# Editing a nanobody against a MazG domain

The target is the putative catalytic core domain of a bacterial MazG NTP pyrophosphohydrolase.

Target sequence: MPTTVSRWILKCHQAARKKGFWDKERNVGEALMLVVSELGEAIETHRTGAFGIGQKDTFEDEIADALIRLFDLCGGLGIDIEKQMEWKMAFNEKREVRHGKAY

Starting nanobody, numbered sequentially rather than by an antibody scheme: QVQLVESGGGMVQPGGSLRLSCAASGFTFPFNTSSWVRRAPGKGPEWVSDIGWIGSLIWYADSVKGRFTISRDNAKNTLYLQMNSLKPEDTALYYCARSTLRGGYVKTHWGQGTQVTVSS

The predicted pose of the binder on its target:
Amino acid sequence: MPTTVSRWILKCHQAARKKGFWDKERNVGEALMLVVSELGEAIETHRTGAFGIGQKDTFEDEIADALIRLFDLCGGLGIDIEKQMEWKMAFNEKREVRHGKAY
Amino acid sequence: QVQLVESGGGMVQPGGSLRLSCAASGFTFPFNTSSWVRRAPGKGPEWVSDIGWIGSLIWYADSVKGRFTISRDNAKNTLYLQMNSLKPEDTALYYCARSTLRGGYVKTHWGQGTQVTVSS
């Protein structure tokens, strides 16, 4: 069975908790800026042509790092982001195309 | 100002059941994440179960999966742990831990604990 987003959230958060990342107060803005930092690393790896699954410091690795940080944050905040994604995707599917509205 | 009060502990025979409660006060908004954590004699803390603030995103430690059920009642601001098929190794001081988001910080608040003793 493929791992769901909610299962990834739980997995990432438990790993972070075991490492002590949640033992003290955690600044949400700082946590978000660390995600931005990983995306900055992804830009650099893309620029230098560093690609590859299963390798450290590649574009894929930096994208995974950003996702792991976001999932951990969702777990720490108690946000079931999979449910929000489902809602948002359904909302976007029902959105009328521009020429389909009274424009 | 935040207070968490656990109750429902006690002595029980192996195979028995207990239901723990954790009442919260001093909050003006729902908890973000709520947990039960236990500490056996001479052991460090063991995270037993988590639940997200809308009642989903539920996690259980492998040692309790299938036997324990976490739930919450946001209207009563109360967290529960239904413990079935209790074993002597479940003997521990059980803590309620609840996170809040305050001023941009996630902070965890702890109760004083309720003792669960499982013995013949």
């Amino acid at each position: 069975m493929p791992t769901t987003v909610s299962r990834w959230i739980l997995k990432c958060h438990q790993a972070a908790r075991k490492k002590g990342f949640w033992d003290k107060e955690r600044n949400v803005g700082e946590a978000l800026m660390l995600v931005v930092s990983e995306l900055g690393e992804a830009i650099e790896t893309h620029r230098t042509g560093a690609f590859g699954i299963g390798q450290k410091d590649t574009f894929e690795d930096e994208i995974a790092d950003a996702l792991i940080r976001l999932f951990d944050l969702c777990g720490g905040l108690g946000i079931d982001i999979e449910k929000q994604m489902e809602w948002k995707m359904a909302f976007n599917e029902k959105r009328e195309v521009r020429h389909g509205k009274a424009y | 100002q935040v207070q968490l009060v656990e109750s429902g502990g006690g002595m029980v025979q192996p195979g028995g059941s207990l239901r723990l409660s954790c009442a919260a006060s001093g909050f003006t908004f729902p908890f973000n994440t709520s947990s039960w954590v236990r500490r056996a004699p001479g052991k460090g803390p063991e995270w037993v179960s988590d639940i997200g603030w809308i009642g989903s995103l539920i996690w259980y430690a492998d040692s309790v999966k299938g036997r324990f059920t976490i739930s919450r009642d946001n209207a009563k601001n109360t967290l529960y742990l239904q413990m079935n098929s209790l074993k002597p190794e479940d003997t521990a001081l059980y803590y309620c831990a609840r996170s809040t988001l305050r001023g941009g910080y996630v902070k965890t608040h702890w109760g004083q604990g309720t003792q669960v003793t499982v013995s013949s």

All structures and binding outcomes here are computed predictions, not measurements.

## Mutant 1: position 33

The edit puts leucine in place of Thr33, a CDR1 residue that hydrogen-bonds to the backbone of target Gly75, Gly76 and Gly78. Predicted binding improves, and this mutant becomes the parent, the design that receives the next edit. Leu33 gives up those bonds and rests against target Gly78, suggesting that nonpolar cover suits this glycine-rich patch better than a hydroxyl does.

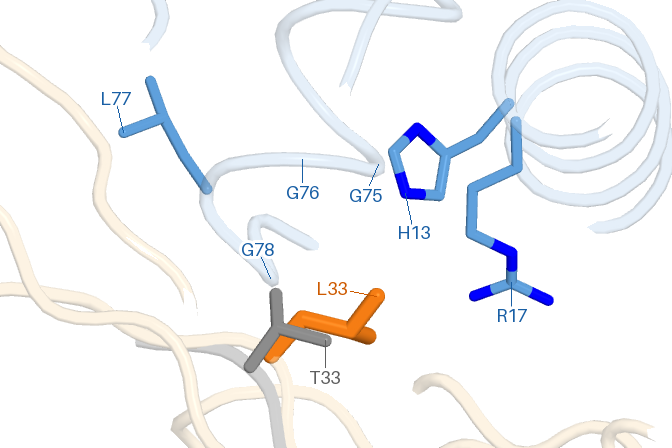
Leucine (orange) in place of Thr33 (gray), with target residues including Gly75, Gly76 and Gly78 in blue. Each close-up shows one of several predicted models, with close polar atoms joined by dashes; the text goes by what most predictions agree on, which may be fewer bonds.

## Mutant 2: position 106

Asparagine goes in place of Val106, which touches target Trp22 and Leu77 and shares a backbone hydrogen bond with target Arg26. This CDR3 edit is predicted to weaken binding sharply, so the parent stays. No reliable bound structure emerges, but a polar amide is probably a poor partner for those hydrophobic neighbors.

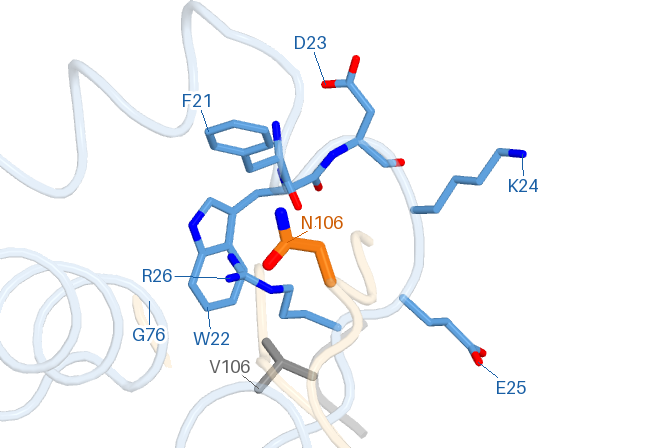
Asparagine in place of Val106, overlaid on the parent's pose near target Trp22 and Arg26.

## Mutant 3: positions 99 and 106

CDR3 takes aspartate in place of Ser99, which grazes target Gly76, and lysine in place of Val106, beside target Trp22 and Leu77. The variant is predicted to bind far worse and is dropped. It cannot be placed on the target with confidence. Burying either new charge could be costly, though their effects cannot be separated.

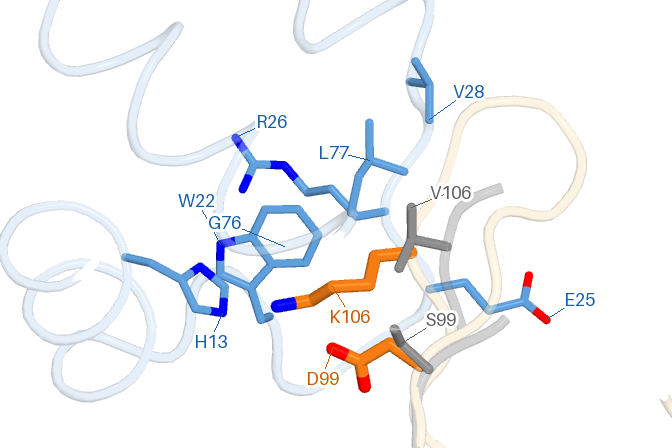
Aspartate in place of Ser99 and lysine in place of Val106, overlaid on the parent's pose near target Trp22, Gly76 and Leu77.

## Mutant 4: positions 35 and 105

Leucine goes in place of Ser35, which only brushes target Arg17, and arginine in place of Tyr105, which lies against target Glu25 and Asn27 and hydrogen-bonds to the latter. Predicted binding deteriorates badly, and neither edit is kept. The bound arrangement is uncertain, leaving no contacts to explain the loss.

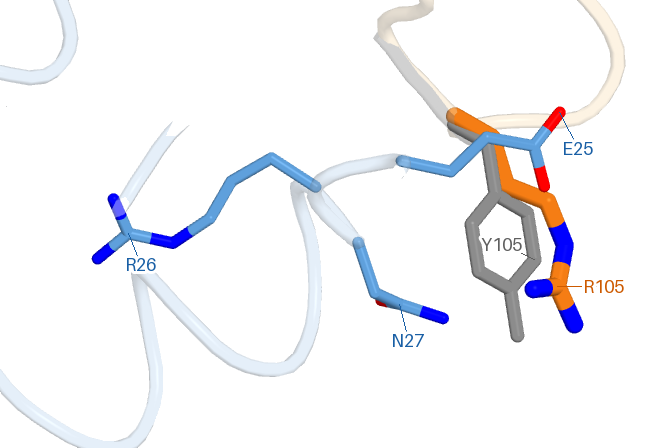
Arginine in place of Tyr105, beside target Glu25, Arg26 and Asn27.

## Mutant 5: positions 33 and 57

This mutant has serine in place of Leu33, which covers target Gly78, and isoleucine in place of Leu57, which nestles among target Ser6, Ile9, Leu10, Gly78 and Asp80. These CDR1 and CDR2 edits greatly weaken modelled binding, and the parent stands. There is no dependable structure, but either could disrupt packing around target Gly78.

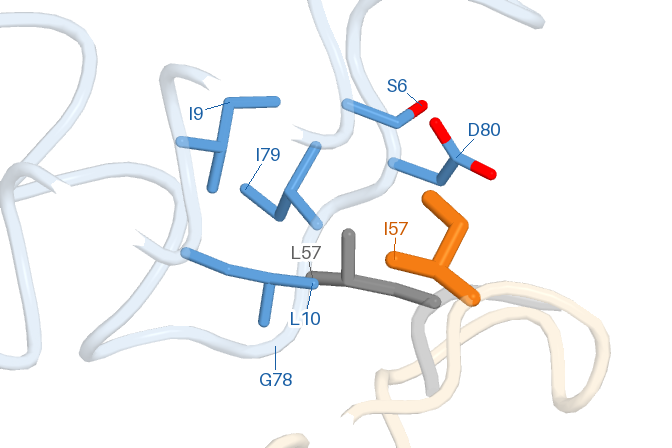
Isoleucine in place of Leu57, overlaid on the parent's pose near target Ser6, Ile9 and Leu10.

## Mutant 6: positions 53 and 54

CDR2 takes arginine in place of Trp53, whose backbone bonds to that of target Gly78, and glycine in place of Ile54, which just reaches target Lys83. The variant is predicted to bind better and becomes the parent.

Arg53 keeps the backbone bond, while Gly54 makes no lasting contact. Nearby, binder Ser56 gains packing against target Asp80, binder Asn32 trades a backbone bond with target Leu77 for packing, and binder Phe31 leaves target Ile79. The benefit may come from the loops resettling, and neither edit can take sole credit.

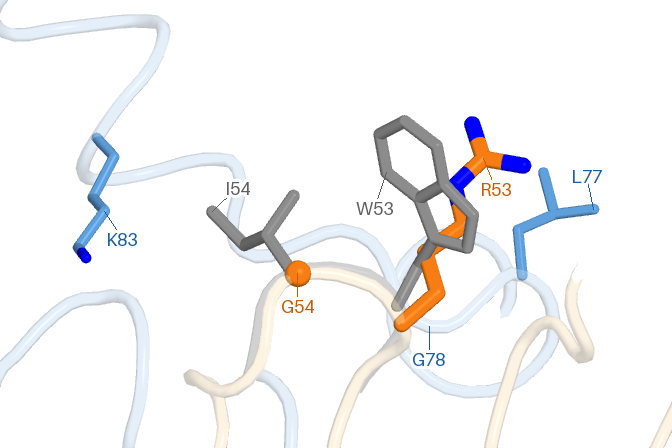
Arginine in place of Trp53 and glycine in place of Ile54, near target Leu77, Gly78 and Lys83.

## Mutant 7: positions 57 and 106

Serine goes in place of Leu57, whose partners include target Ile9 and Leu10, and tyrosine in place of Val106, which sits against target Trp22. Computed binding falls steeply, so both edits are discarded. Without a trustworthy structure, lost hydrophobic contact at 57 and excess bulk at 106 are both plausible causes.

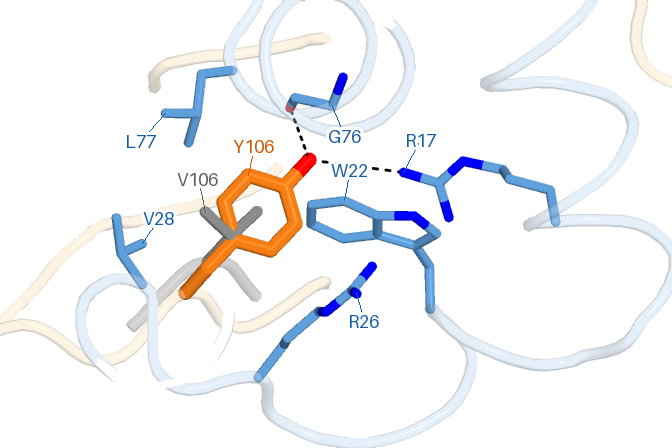
Tyrosine in place of Val106, near target Trp22, Arg26 and Gly76.

## Mutant 8: positions 32 and 50

The edits are aspartate in place of Asn32, which touches target Leu77, and serine in place of Asp50, which forms a salt bridge with target Arg17. Together they weaken predicted binding and are not kept.

Asp32 still touches target Leu77, but Ser50 has no stable partner. Among other shifts, the binder's framework Trp47 moves from target Arg17 to Leu10 and Gln14. Losing the salt bridge probably hurts, as may putting a charge beside a leucine.

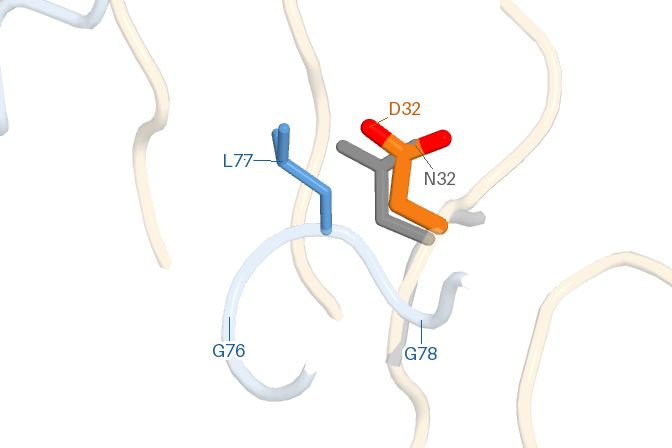
Aspartate in place of Asn32, beside target Gly76, Leu77 and Gly78.

## Mutant 9: position 57

Isoleucine in place of Leu57 now comes alone, at the residue spanning target Ser6, Ile9, Leu10, Gly78 and Asp80. The variant is predicted to bind far worse, so leucine stays. Ile57 touches target Leu10, Ile79 and Asp80 but loses the rest, and binder Ser56 stops packing against target Asp80. The two side chains are equally large, so shape is the likely issue: isoleucine branches closer to the backbone.

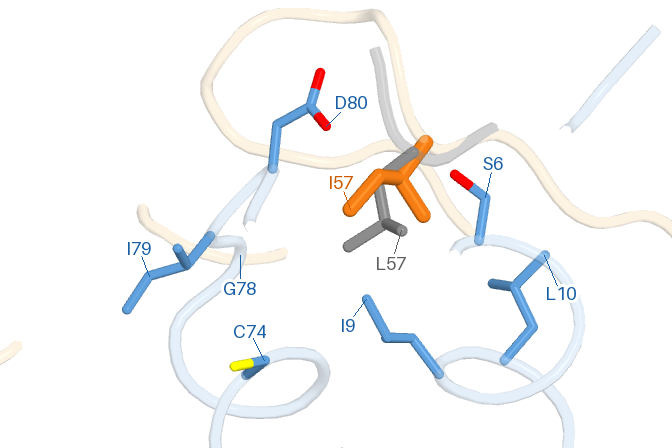
Isoleucine in place of Leu57, among target Ser6, Ile9, Leu10, Ile79 and Asp80.

## Mutant 10: position 33

The sole edit is serine in place of Leu33, which rests on target Gly78. Predicted binding deteriorates, and the parent is unchanged. Ser33 only skims target Gly76, Leu77 and Gly78, and a new hydrogen bond from binder Asp50 to target Gln14 does not compensate. Leucine has now outperformed both threonine and serine, pointing to a preference for nonpolar bulk.

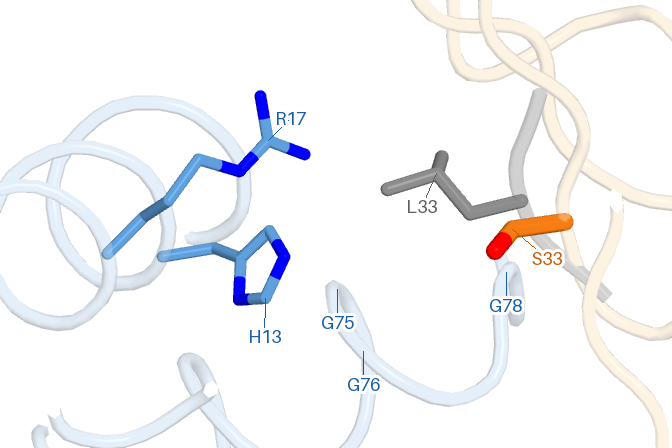
Serine in place of Leu33, near target Gly75, Gly76 and Gly78.

## Mutant 11: position 106

Tyrosine goes in place of Val106, the neighbor of target Trp22 and backbone partner of target Arg26. This single CDR3 edit greatly weakens predicted binding, and valine stays. Tyr106 keeps both interactions and also reaches target Gly76, so the contacts do not explain the loss. Taken with the asparagine result, it suggests a site that favors something both compact and nonpolar.

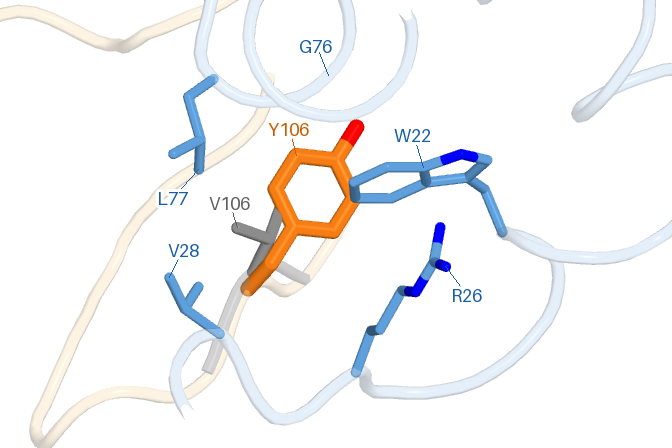
Tyrosine in place of Val106, with target Trp22, Arg26 and Gly76.

## Mutant 12: positions 32 and 52

This mutant has aspartate in place of Asn32, against target Leu77, and serine in place of Gly52, which grazes target Gly78. It is predicted to bind worse and is set aside. Ser52 presses against target Gly78, while Asp32 makes only faint contact with target Leu77 and Gly78. Either the new charge or crowding at 52 could be responsible.

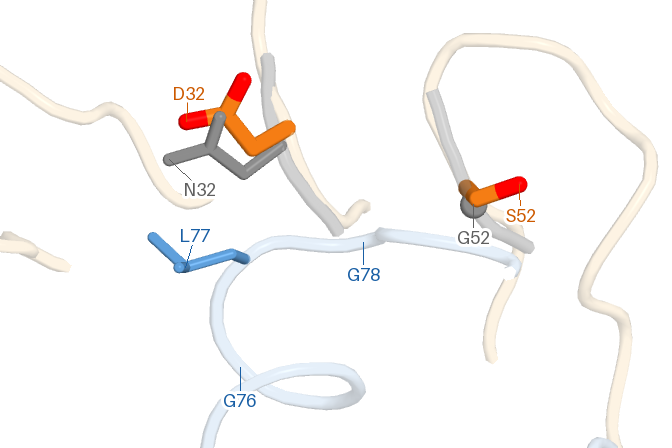
Aspartate in place of Asn32 and serine in place of Gly52, near target Gly76, Leu77 and Gly78.

## Mutant 13: positions 32 and 105

Leucine goes in place of Asn32, beside target Leu77, and asparagine in place of Tyr105, which contacts target Glu25 and Asn27. Predicted binding improves, making this the new parent.

Leu32 meets target Leu77, Asn105 hydrogen-bonds to both target Glu25 and Asn27, and binder Asp50 gains a hydrogen bond to target Gln14. Each new side chain seems to match its neighbors' polarity, though their separate contributions are unknown.

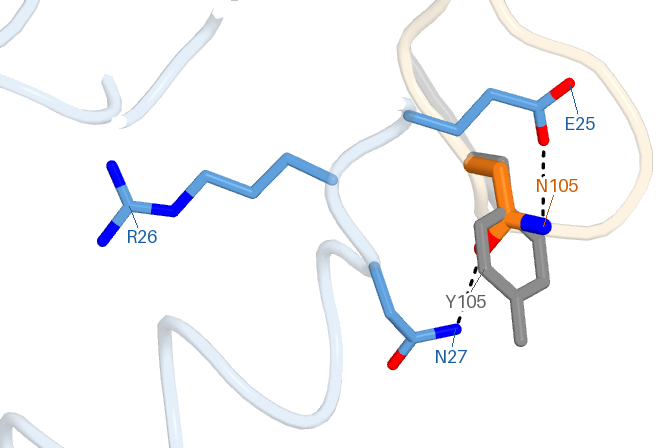
Asparagine in place of Tyr105, beside target Glu25, Arg26 and Asn27.

## Mutant 14: position 53

Glutamine goes in place of Arg53, which in this parent lies against target Gly78 as well as bonding to its backbone. This CDR2 edit weakens modelled binding and is dropped. Gln53 keeps only the backbone bond, so arginine's longer reach, or perhaps its charge, appears useful.

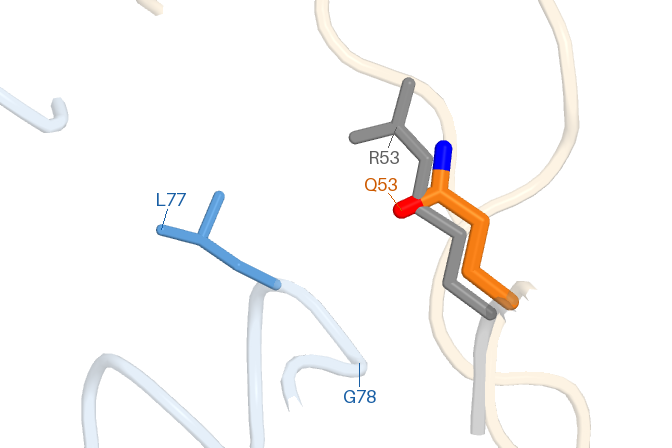
Glutamine in place of Arg53, near target Leu77 and Gly78.

## Mutant 15: positions 52 and 107

The edits are threonine in place of Gly52, lightly touching target Gly78, and histidine in place of Lys107, which lies along target Glu25. The variant is predicted to bind worse, so the parent remains.

His107 hardly reaches target Glu25. Thr52 meets target Gly78, but binder Arg53 loses its hold there and binder Leu57 leaves target Ile9. A new hydrogen bond from binder Ser35 to target Arg17 is not enough. A side chain at 52 may displace its neighbors, although the histidine could also contribute.

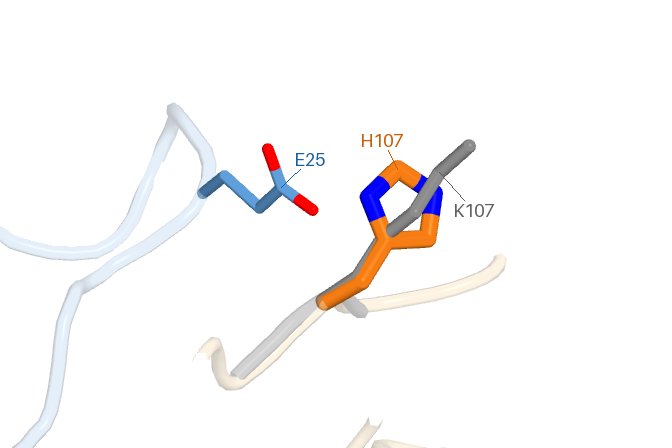
Histidine in place of Lys107, beside target Glu25.

## Mutant 16: positions 32 and 50

Valine goes in place of Leu32, against target Leu77, and alanine in place of Asp50, the partner of target Gln14 and Arg17. Predicted binding deteriorates, and neither edit is carried forward.

Val32 still touches target Leu77, but Ala50 makes no steady contact. Among other changes, binder Ser99 bonds to target Arg17 and binder Arg53 lets go of target Gly78. As in mutant 8, the missing salt bridge is a likely cause that is not tested alone.

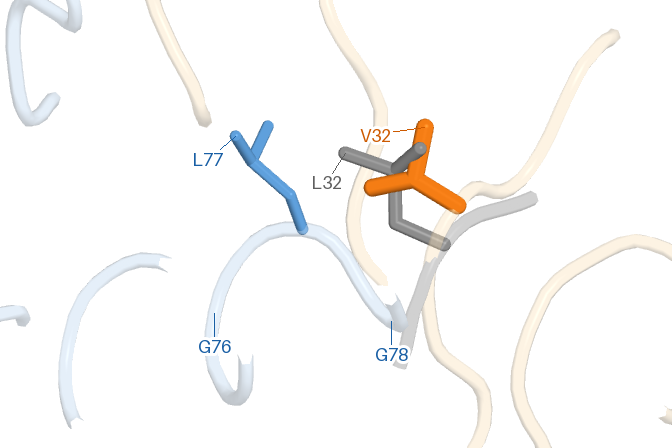
Valine in place of Leu32, near target Gly76, Leu77 and Gly78.

## Mutant 17: position 56

Aspartate goes in place of Ser56, which hydrogen-bonds to target Asp80 and also touches target Lys83. This CDR2 edit leaves predicted binding about the same, and the parent is retained. Asp56 forms a salt bridge with target Lys83 but sits near the negative target Asp80, so attraction and repulsion may cancel.

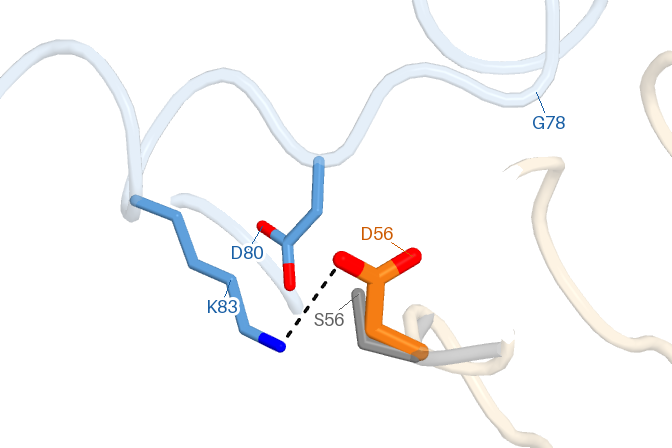
Aspartate in place of Ser56, with target Gly78, Asp80 and Lys83.

## The resulting design

Mutant 13 is the best overall and is predicted to bind far better than the start. Its accumulated edits give it Leu32, Leu33, Arg53, Gly54 and Asn105.

Final sequence: QVQLVESGGGMVQPGGSLRLSCAASGFTFPFLLSSWVRRAPGKGPEWVSDIGRGGSLIWYADSVKGRFTISRDNAKNTLYLQMNSLKPEDTALYYCARSTLRGGNVKTHWGQGTQVTVSS

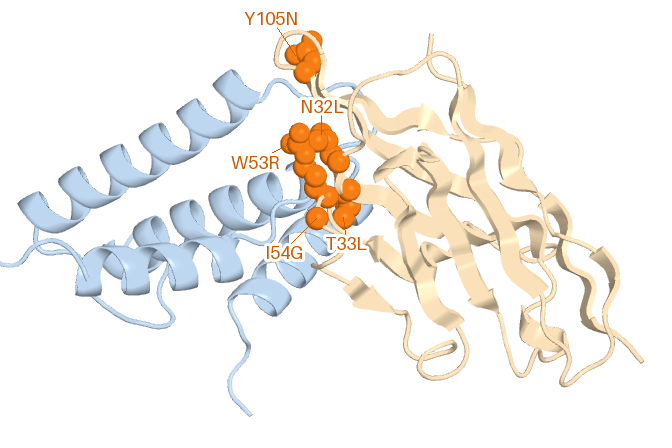
The final complex, with the target pale blue, the binder pale orange and side chains that differ from the start as orange spheres.

## What this target wants from a binder

The predictions favor hydrophobic side chains of particular shapes. The clearest cases are binder Leu57, between the target helix bearing Ile9 and Leu10 and the loop at Gly78, and binder Val106, against target Trp22. Leucine at 33 and arginine at 53 also beat the alternatives tried.

Polar contacts complete the modelled interface. Binder Asp50 pairs with target Gln14 and Arg17, and binder Asn105 with target Glu25 and Asn27. Support for these choices, and for binder Leu32, Gly52 and Lys107, comes only from paired edits. Binder Trp47 and Trp59 add packing and binder Gly104 a backbone bond, but none of the three is varied.

The predictions argue against polar or bulky residues at 106, small hydroxyl side chains at 33, and even isoleucine at 57. More tentatively, they disfavor removing the acid at 50, adding one at 32, or giving position 52 a side chain.